# Mutational analysis of a minibinder against a DUF6968 protein

The surface covered by the binder comprised a helical face, neighbouring strands and a proline-rich loop of a DUF6968 domain-containing protein from Sphingomonadaceae. The binder was an 88-residue helical miniprotein. All structures and binding effects described here were computed, and none was measured.

Target sequence: MAGTGALPFVERVFEFDGGTLPVRFHTPVLQPGGEFRCYYCIEWPHGAKWKHACGLDGLQALILAMRSVHTLLIAHDLYSAGLLTWCDSADLDLPPAWPPYEPPSSD

Starting binder: SWQEALKEYVEDFIANPEYLLTISKNPLLLRIRVAHFLFHQVVLQFGEEGRGKGVTDEEFDAEVKKIEAEVDRITAEIMAVAEPLIRQ

Co-folded model of the target and the binder:
């Protein structure tokens, strides 16, 4: 089930429980309310899950989608078990999942 | 819980009037950041407390829908706090 974001434009395939876990990001799409939505799909072995992130522009929506994916993956039990990796490393090489709070500008 | 984290988030926001006033210039940006913060907290809560320990995808999705309803409320609450500071 593709969202309204057209075709996927980038993906990463993680190692997951002896197999693969594809994650695909779709081109961010401007919504009627003025925000962009970046739909993404995590293809879990027992069912693909579609979600989206929102941003003021396509870049922010994409970045927040990647951060959301990072959070979802590291929160999985198999991540802490060492069974969710990329290039055989626990470093998933995604924008930081934490902290979700954006601190005030120091300058 | 994400509810407790939300309370701290709002308190930190209110405690920083320069940031509060800066972000209030762009209410859509505030809404986007609140939504991301809450989603992150729900994911961490369910990952720490049992997504792999009996919490179903349906239960997770239901909790995510609760935060979508809260985003507008919290955005409005933060904006309401910013108005009195502008009057000072």
């Amino acid at each position: 089930m593709a969202g309204t974001g057209a075709l996927p434009f980038v993906e990463r395939v993680f190692e997951f429980d002896g197999g693969t876990l594809p994650v695909r990001f779709h081109t961010p799409v401007l919504q009627p309310g003025g925000e962009f939505r970046c739909y993404y799909c995590i293809e879990w072995p027992h069912g693909a899950k579609w979600k989206h992130a929102c941003g003021l522009d396509g870049l922010q929506a994409l970045i927040l989608a990647m951060r959301s994916v990072h959070t979802l993956l590291i929160a999985h039990d198999l991540y802490s078990a060492g069974l969710l990796t990329w290039c055989d490393s626990a470093d998933l090489d995604l924008p930081p999942a934490w902290p979700p709070y954006e601190p005030p500008s120091s300058d | 819980s994400w509810q407790e984290a939300l309370k701290e988030y709002v308190e930190d926001f209110i405690a920083n009037p320069e940031y509060l006033l800066t972000i209030s210039k762009n209410p859509l940006l505030l809404r986007i950041r609140v939504a991301h913060f809450l989603f992150h907290q729900v994911v961490l809560q369910f990952g720490e407390e049992g997504r792999g320990k009996g919490v179903t995808d349906e239960e997770f999705d239901a909790e995510v829908k609760k935060i979508e309803a809260e985003v507008d409320r919290i955005t409005a609450e933060i904006m309401a706090v910013a108005e009195p500071l502008i009057r000072q």

The binder's third helix initially lay across target residues L56, L64, S68, T71 and L72 and reached the loop around W98. Its fourth helix faced the target's K49 and K51. Each design mutated the reference, meaning the best binder so far, and was compared with it.

## 1. R51K

The binder's loop residue R51 only grazed the target's L72. With lysine there, predicted affinity was essentially unchanged, and the starting binder remained the reference. The lysine met target D77 and hydrogen-bonded to S80, while binder F60 gained contact with target L72, all without evident benefit.

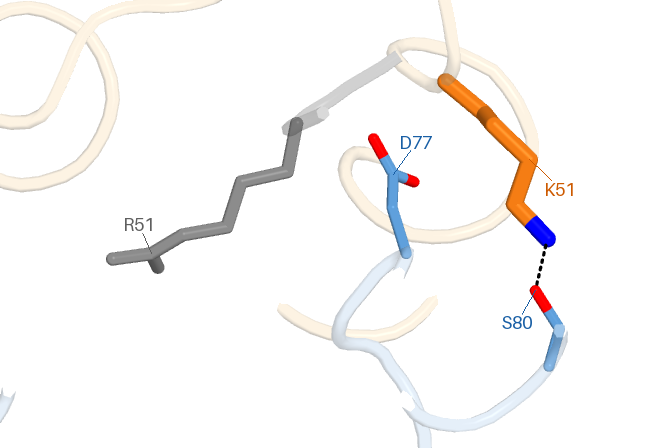
R51K near target D77 and S80, with the old binder laid onto the new pose; the old side chain is gray, the new one orange and target residues blue. Only one of the repeated predictions is pictured each time, with dashes for its possible hydrogen bonds; the discussion ignores those that don't recur across predictions.

## 2. H36Q

H36, in the binder's third helix, rested against the target's L64. Glutamine produced a large predicted gain, and this design became the reference. Q36 kept the L64 contact and added a hydrogen bond to target S68. The pose also shifted, bringing binder Y19, I23 and F37 into new contacts with the proline-rich loop, although binder H40 left target W98. The flexible, neutral amide probably suited S68 better than the rigid ring and let the binder settle differently.

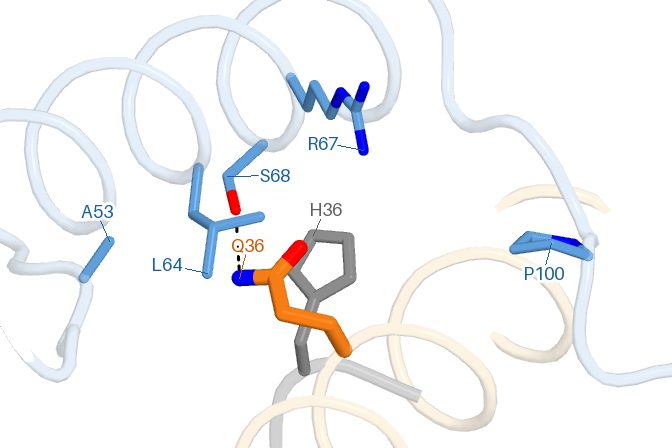
H36Q with target L64, R67 and S68.

## 3. F60K

F60, in the binder's fourth helix, lay against target W44, L72, A75 and H76. Lysine was predicted to weaken binding severely and was rejected. No reliable pose emerged, so its contacts could not be described. Placing a charge where an aromatic ring had covered a largely nonpolar patch was the likely cause.

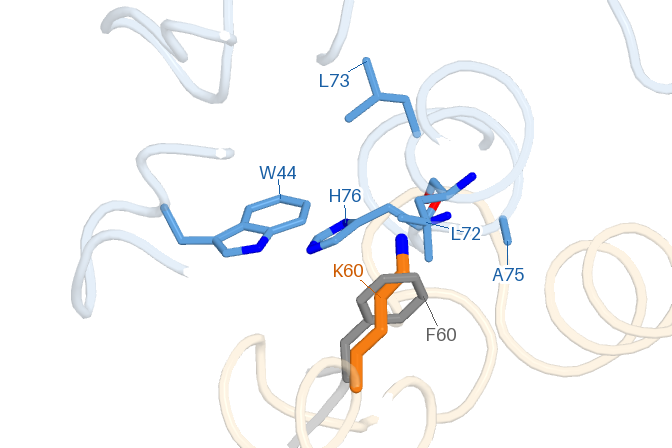
F60K with target W44, L72, A75 and H76, the variant laid onto the earlier design's pose.

## 4. Y19K

Y19, in the binder's second helix, ran along target residues Y101 to P104 and hydrogen-bonded to the backbone of Y101 and E102. Lysine was predicted to be tolerated, but was not adopted. It only brushed Y101, and binder D12, F13 and N16 lost their contacts with target P103 or P104. This outer stretch of the loop apparently contributed little.

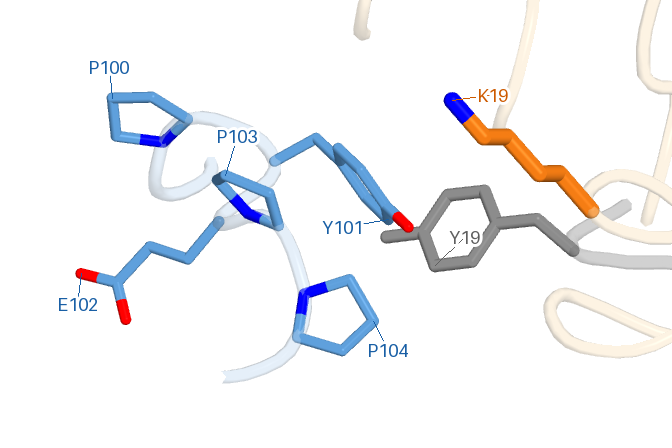
Y19K beside target residues P100 to P104.

## 5. H40E

H40, in the binder's third helix, touched target R67, S68, T71 and A97, with a hydrogen bond to T71. Predicted affinity increased with glutamate, and the mutation was carried forward. E40 formed a salt bridge with R67 and stayed against A97. Elsewhere, binder L28 gained contact with target E35, and binder F13 left target P103. Pairing with the arginine's positive charge probably outweighed the histidine contacts that were lost.

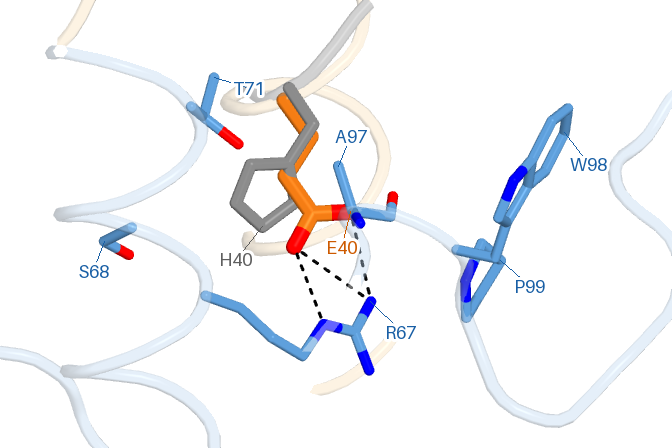
H40E with target R67, T71 and A97.

## 6. K65E

K65, in the binder's fourth helix, sat close to the like-charged K49 of the target. The glutamate variant was a better predicted binder and became the reference. E65 made only marginal contact with K49, so relief of repulsion was a likelier explanation than a direct ion pair. Binder Q36 also gained a hydrogen bond to the backbone of target L64, and binder Y9 and F37 met target Y101 and W98, respectively. A salt bridge between binder D61 and target K51 disappeared.

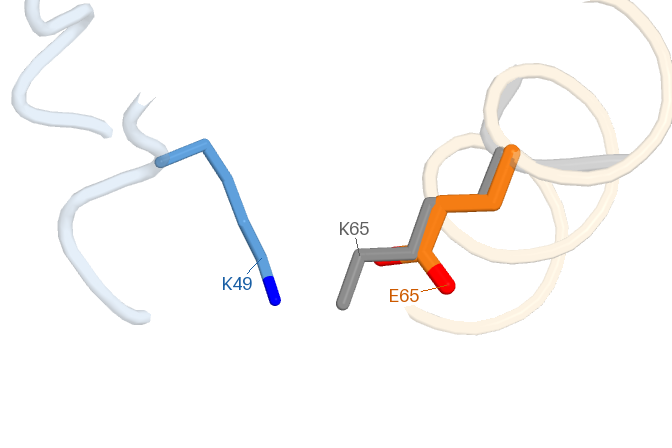
K65E opposite target K49.

## 7. S1N

The binder's first residue, S1, had no consistent contact with the target. Asparagine was predicted to be neutral and was not kept. It too stayed clear of the interface, and small contact changes at binder E40 and F37 had no apparent consequence.

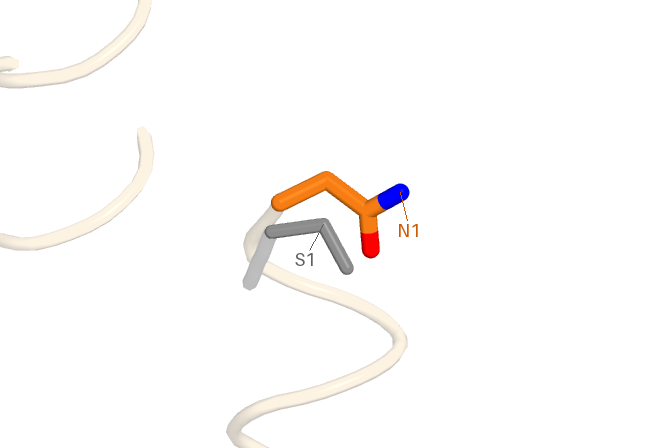
S1N, with no target residue close enough to be drawn.

## 8. Q36Y

The binder's Q36 lay against target L64 and hydrogen-bonded to both its backbone and S68. Tyrosine caused a large predicted loss and was discarded. Y36 touched target L64, R67 and W98 and bonded to the W98 backbone, but formed neither of glutamine's hydrogen bonds. As with the original histidine, a rigid ring seemed a poor fit here, despite its broader reach.

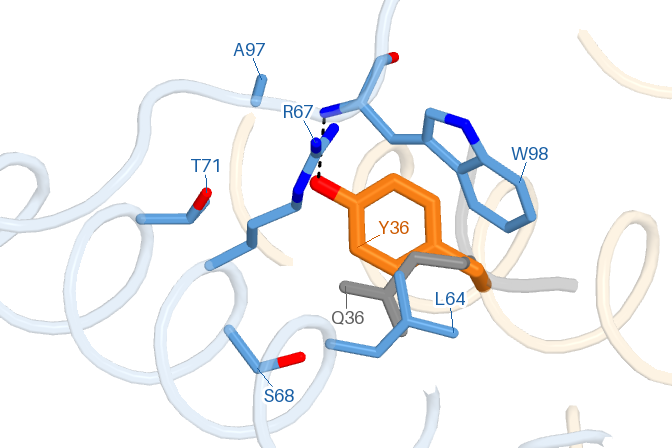
Q36Y with target L64, R67, S68 and W98.

## 9. R51K

In the current reference, the binder's R51 touched and hydrogen-bonded to target S80. Lysine again left predicted binding about level, and arginine was retained. The lysine stayed against S80 without the hydrogen bond, suggesting that this bond mattered little.

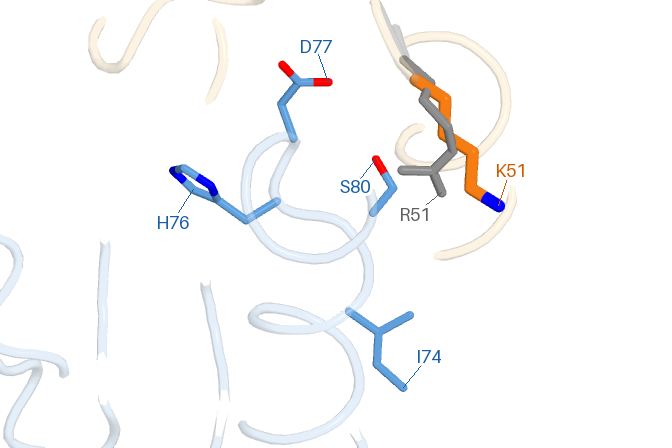
R51K near target H76, D77 and S80.

## 10. K25E

K25, in the loop before the binder's third helix, did not engage the target. Reversing its charge gave neither a predicted gain nor a loss, so the reference stood. Unlike position 65, this site had no evident target charge to respond to, and E25 formed no lasting contact.

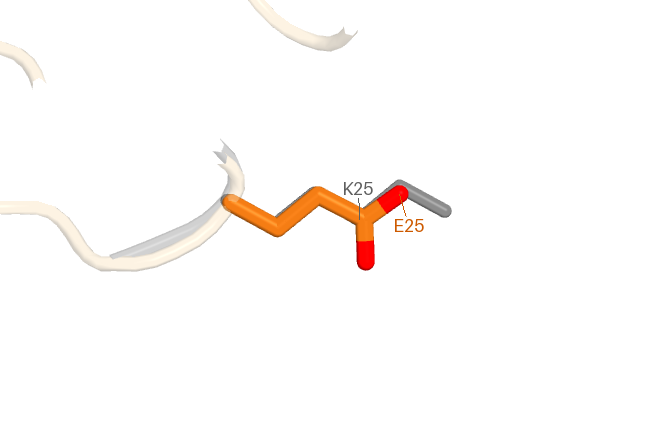
K25E, with no target residue within drawing distance.

## 11. L29N

L29, early in the binder's third helix, leaned on target L56. Asparagine was predicted to be tolerated but was not carried forward. It preserved the L56 contact and added a hydrogen bond to target Q60, which may have compensated for the smaller nonpolar surface.

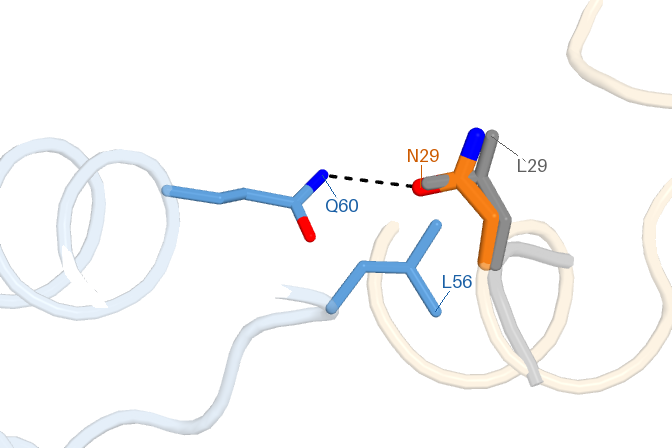
L29N with target L56 and Q60.

## 12. A5Q

A5, in the binder's first helix, lay outside the interface. Predicted affinity held steady with glutamine, and alanine was kept. The longer side chain found no stable partner on the target either.

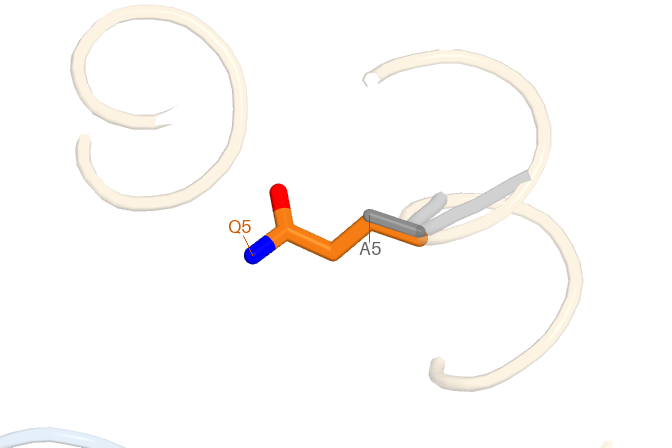
A5Q, with no target residue near enough to appear.

## 13. T56S

T56, in the loop before the binder's fourth helix, made no persistent target contact. The serine variant was a comparable predicted binder and did not replace the reference. S56 also stayed off the target, so the missing methyl group presumably had no part in binding.

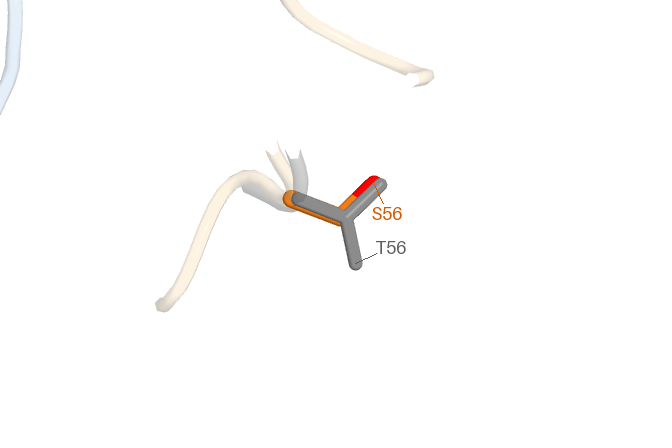
T56S, with no nearby target residue to show.

## 14. Q36D

This design again replaced the binder's Q36, the hydrogen-bonding partner of target S68 and the L64 backbone. Predicted affinity decreased with aspartate, and glutamine was retained. D36 still touched L64, formed a salt bridge with target R67 and hydrogen-bonded to W98, but lost both original bonds. Binder F39 gained contact with target T71, while binder L28 and V43 left target E35 and L72, respectively. Aspartate is shorter than glutamine and its carboxylate cannot donate a hydrogen bond, which probably explained the poorer fit. It may also have competed with binder E40 for R67.

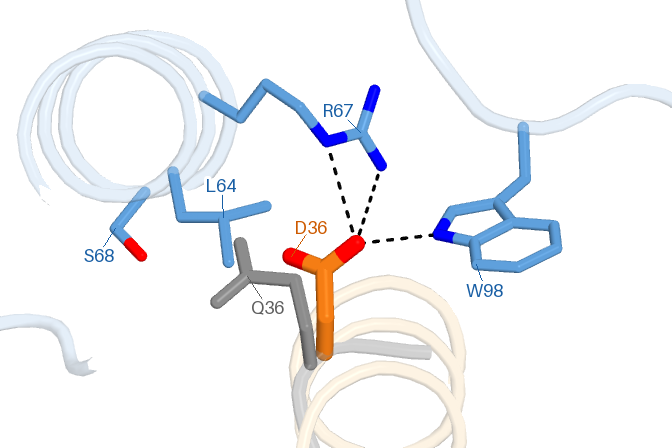
Q36D with target L64, R67, S68 and W98.

## 15. G50Q

G50, at the end of the binder's third helix, was only just in contact with target D77. Glutamine had no appreciable predicted effect and was not adopted. It hydrogen-bonded to the backbone of target A75, and binder E68 met target K51. The new bond may have been too exposed to improve on bonding to water.

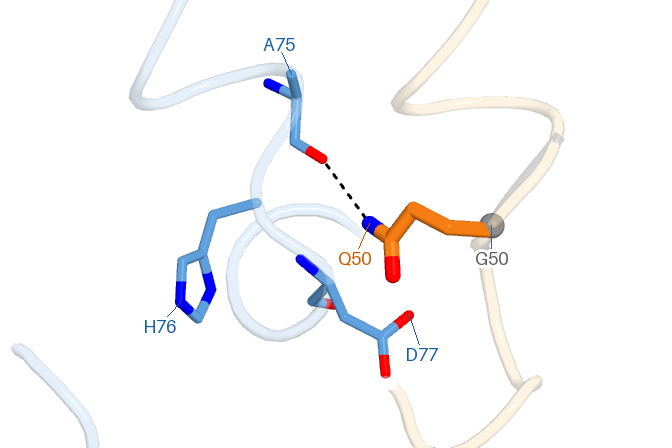
G50Q near target A75, H76 and D77.

## 16. Y9H

Y9, in the binder's first helix, rested on target Y101. Histidine was predicted to leave binding much as it was, and the reference was unchanged. H9 did not hold the contact, and binder F37 also parted from Y101. As with Y19K, contacts with this part of the loop appeared dispensable.

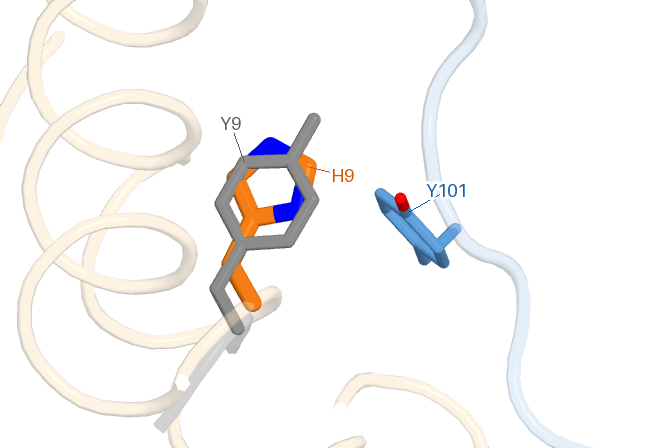
Y9H beside target Y101.

## 17. D61S

D61, in the binder's fourth helix, formed a salt bridge with target K49 and a hydrogen bond with H46. Serine proved neutral in the prediction and was not kept. It gave up the salt bridge but hydrogen-bonded to target W44 and H46. Binder D57 gained contacts with target W44 and P45, and the backbone of binder G54 bonded to target D77. These additions may have offset the losses, which included the bond from binder Q36 to the target's L64 backbone.

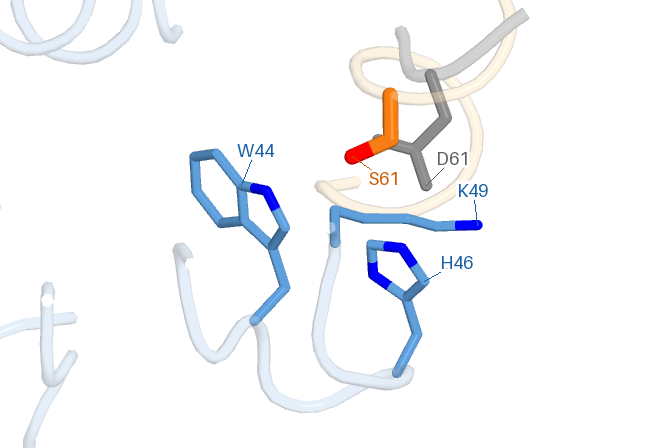
D61S with target W44, H46 and K49.

## 18. R31H

R31, in the binder's third helix, formed a salt bridge with target E35. Histidine was predicted to be tolerated, without displacing the reference. H31 had no regular target contact, and binder Y9 left target Y101. The salt bridge probably contributed little, as is common for ion pairs at an interface's edge.

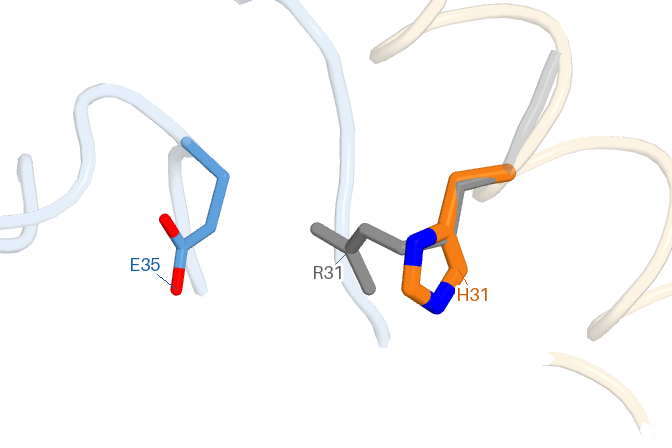
R31H opposite target E35.

## The best design and the target's preferences

The best design was H36Q+H40E+K65E. It was a far better predicted binder than the starting sequence, and its interface was modelled with confidence.

Final binder: SWQEALKEYVEDFIANPEYLLTISKNPLLLRIRVAQFLFEQVVLQFGEEGRGKGVTDEEFDAEVEKIEAEVDRITAEIMAVAEPLIRQ

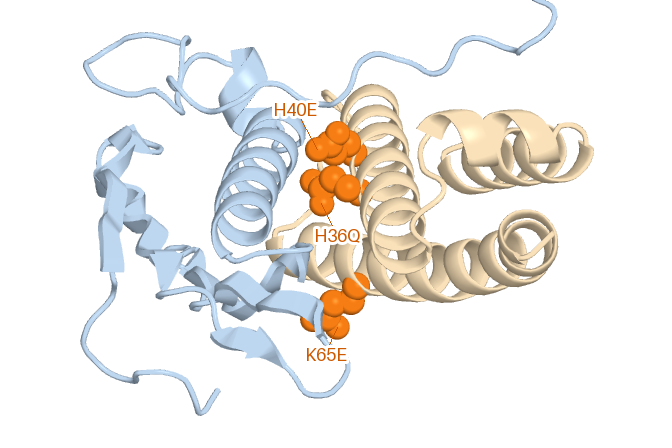
The final complex, with the target in pale blue, the binder in pale orange and the side chains that differ from the start as orange spheres.

The predictions favored glutamine at binder position 36, where a flexible, neutral amide could lie against target L64 and hydrogen-bond to S68. They also favored glutamate at position 40, paired with target R67, and glutamate over lysine at position 65, near target K49. Phenylalanine was preferred at position 60, against target A75 and H76, although lysine was the only alternative tried.

Binder L28, I32, F37, F39, V43 and L44 supplied further nonpolar contacts, running from target L56 to the helix around L72 and the loop at W98, but their importance was not tested. Positions 9, 19, 29, 31, 50, 51 and 61 accepted the substitutions tried, and extra hydrogen bonds there brought no predicted gain. The features to avoid, according to the predictions, were histidine, tyrosine or aspartate at position 36, lysine at position 60, and a positive charge at position 65 facing the target's K49.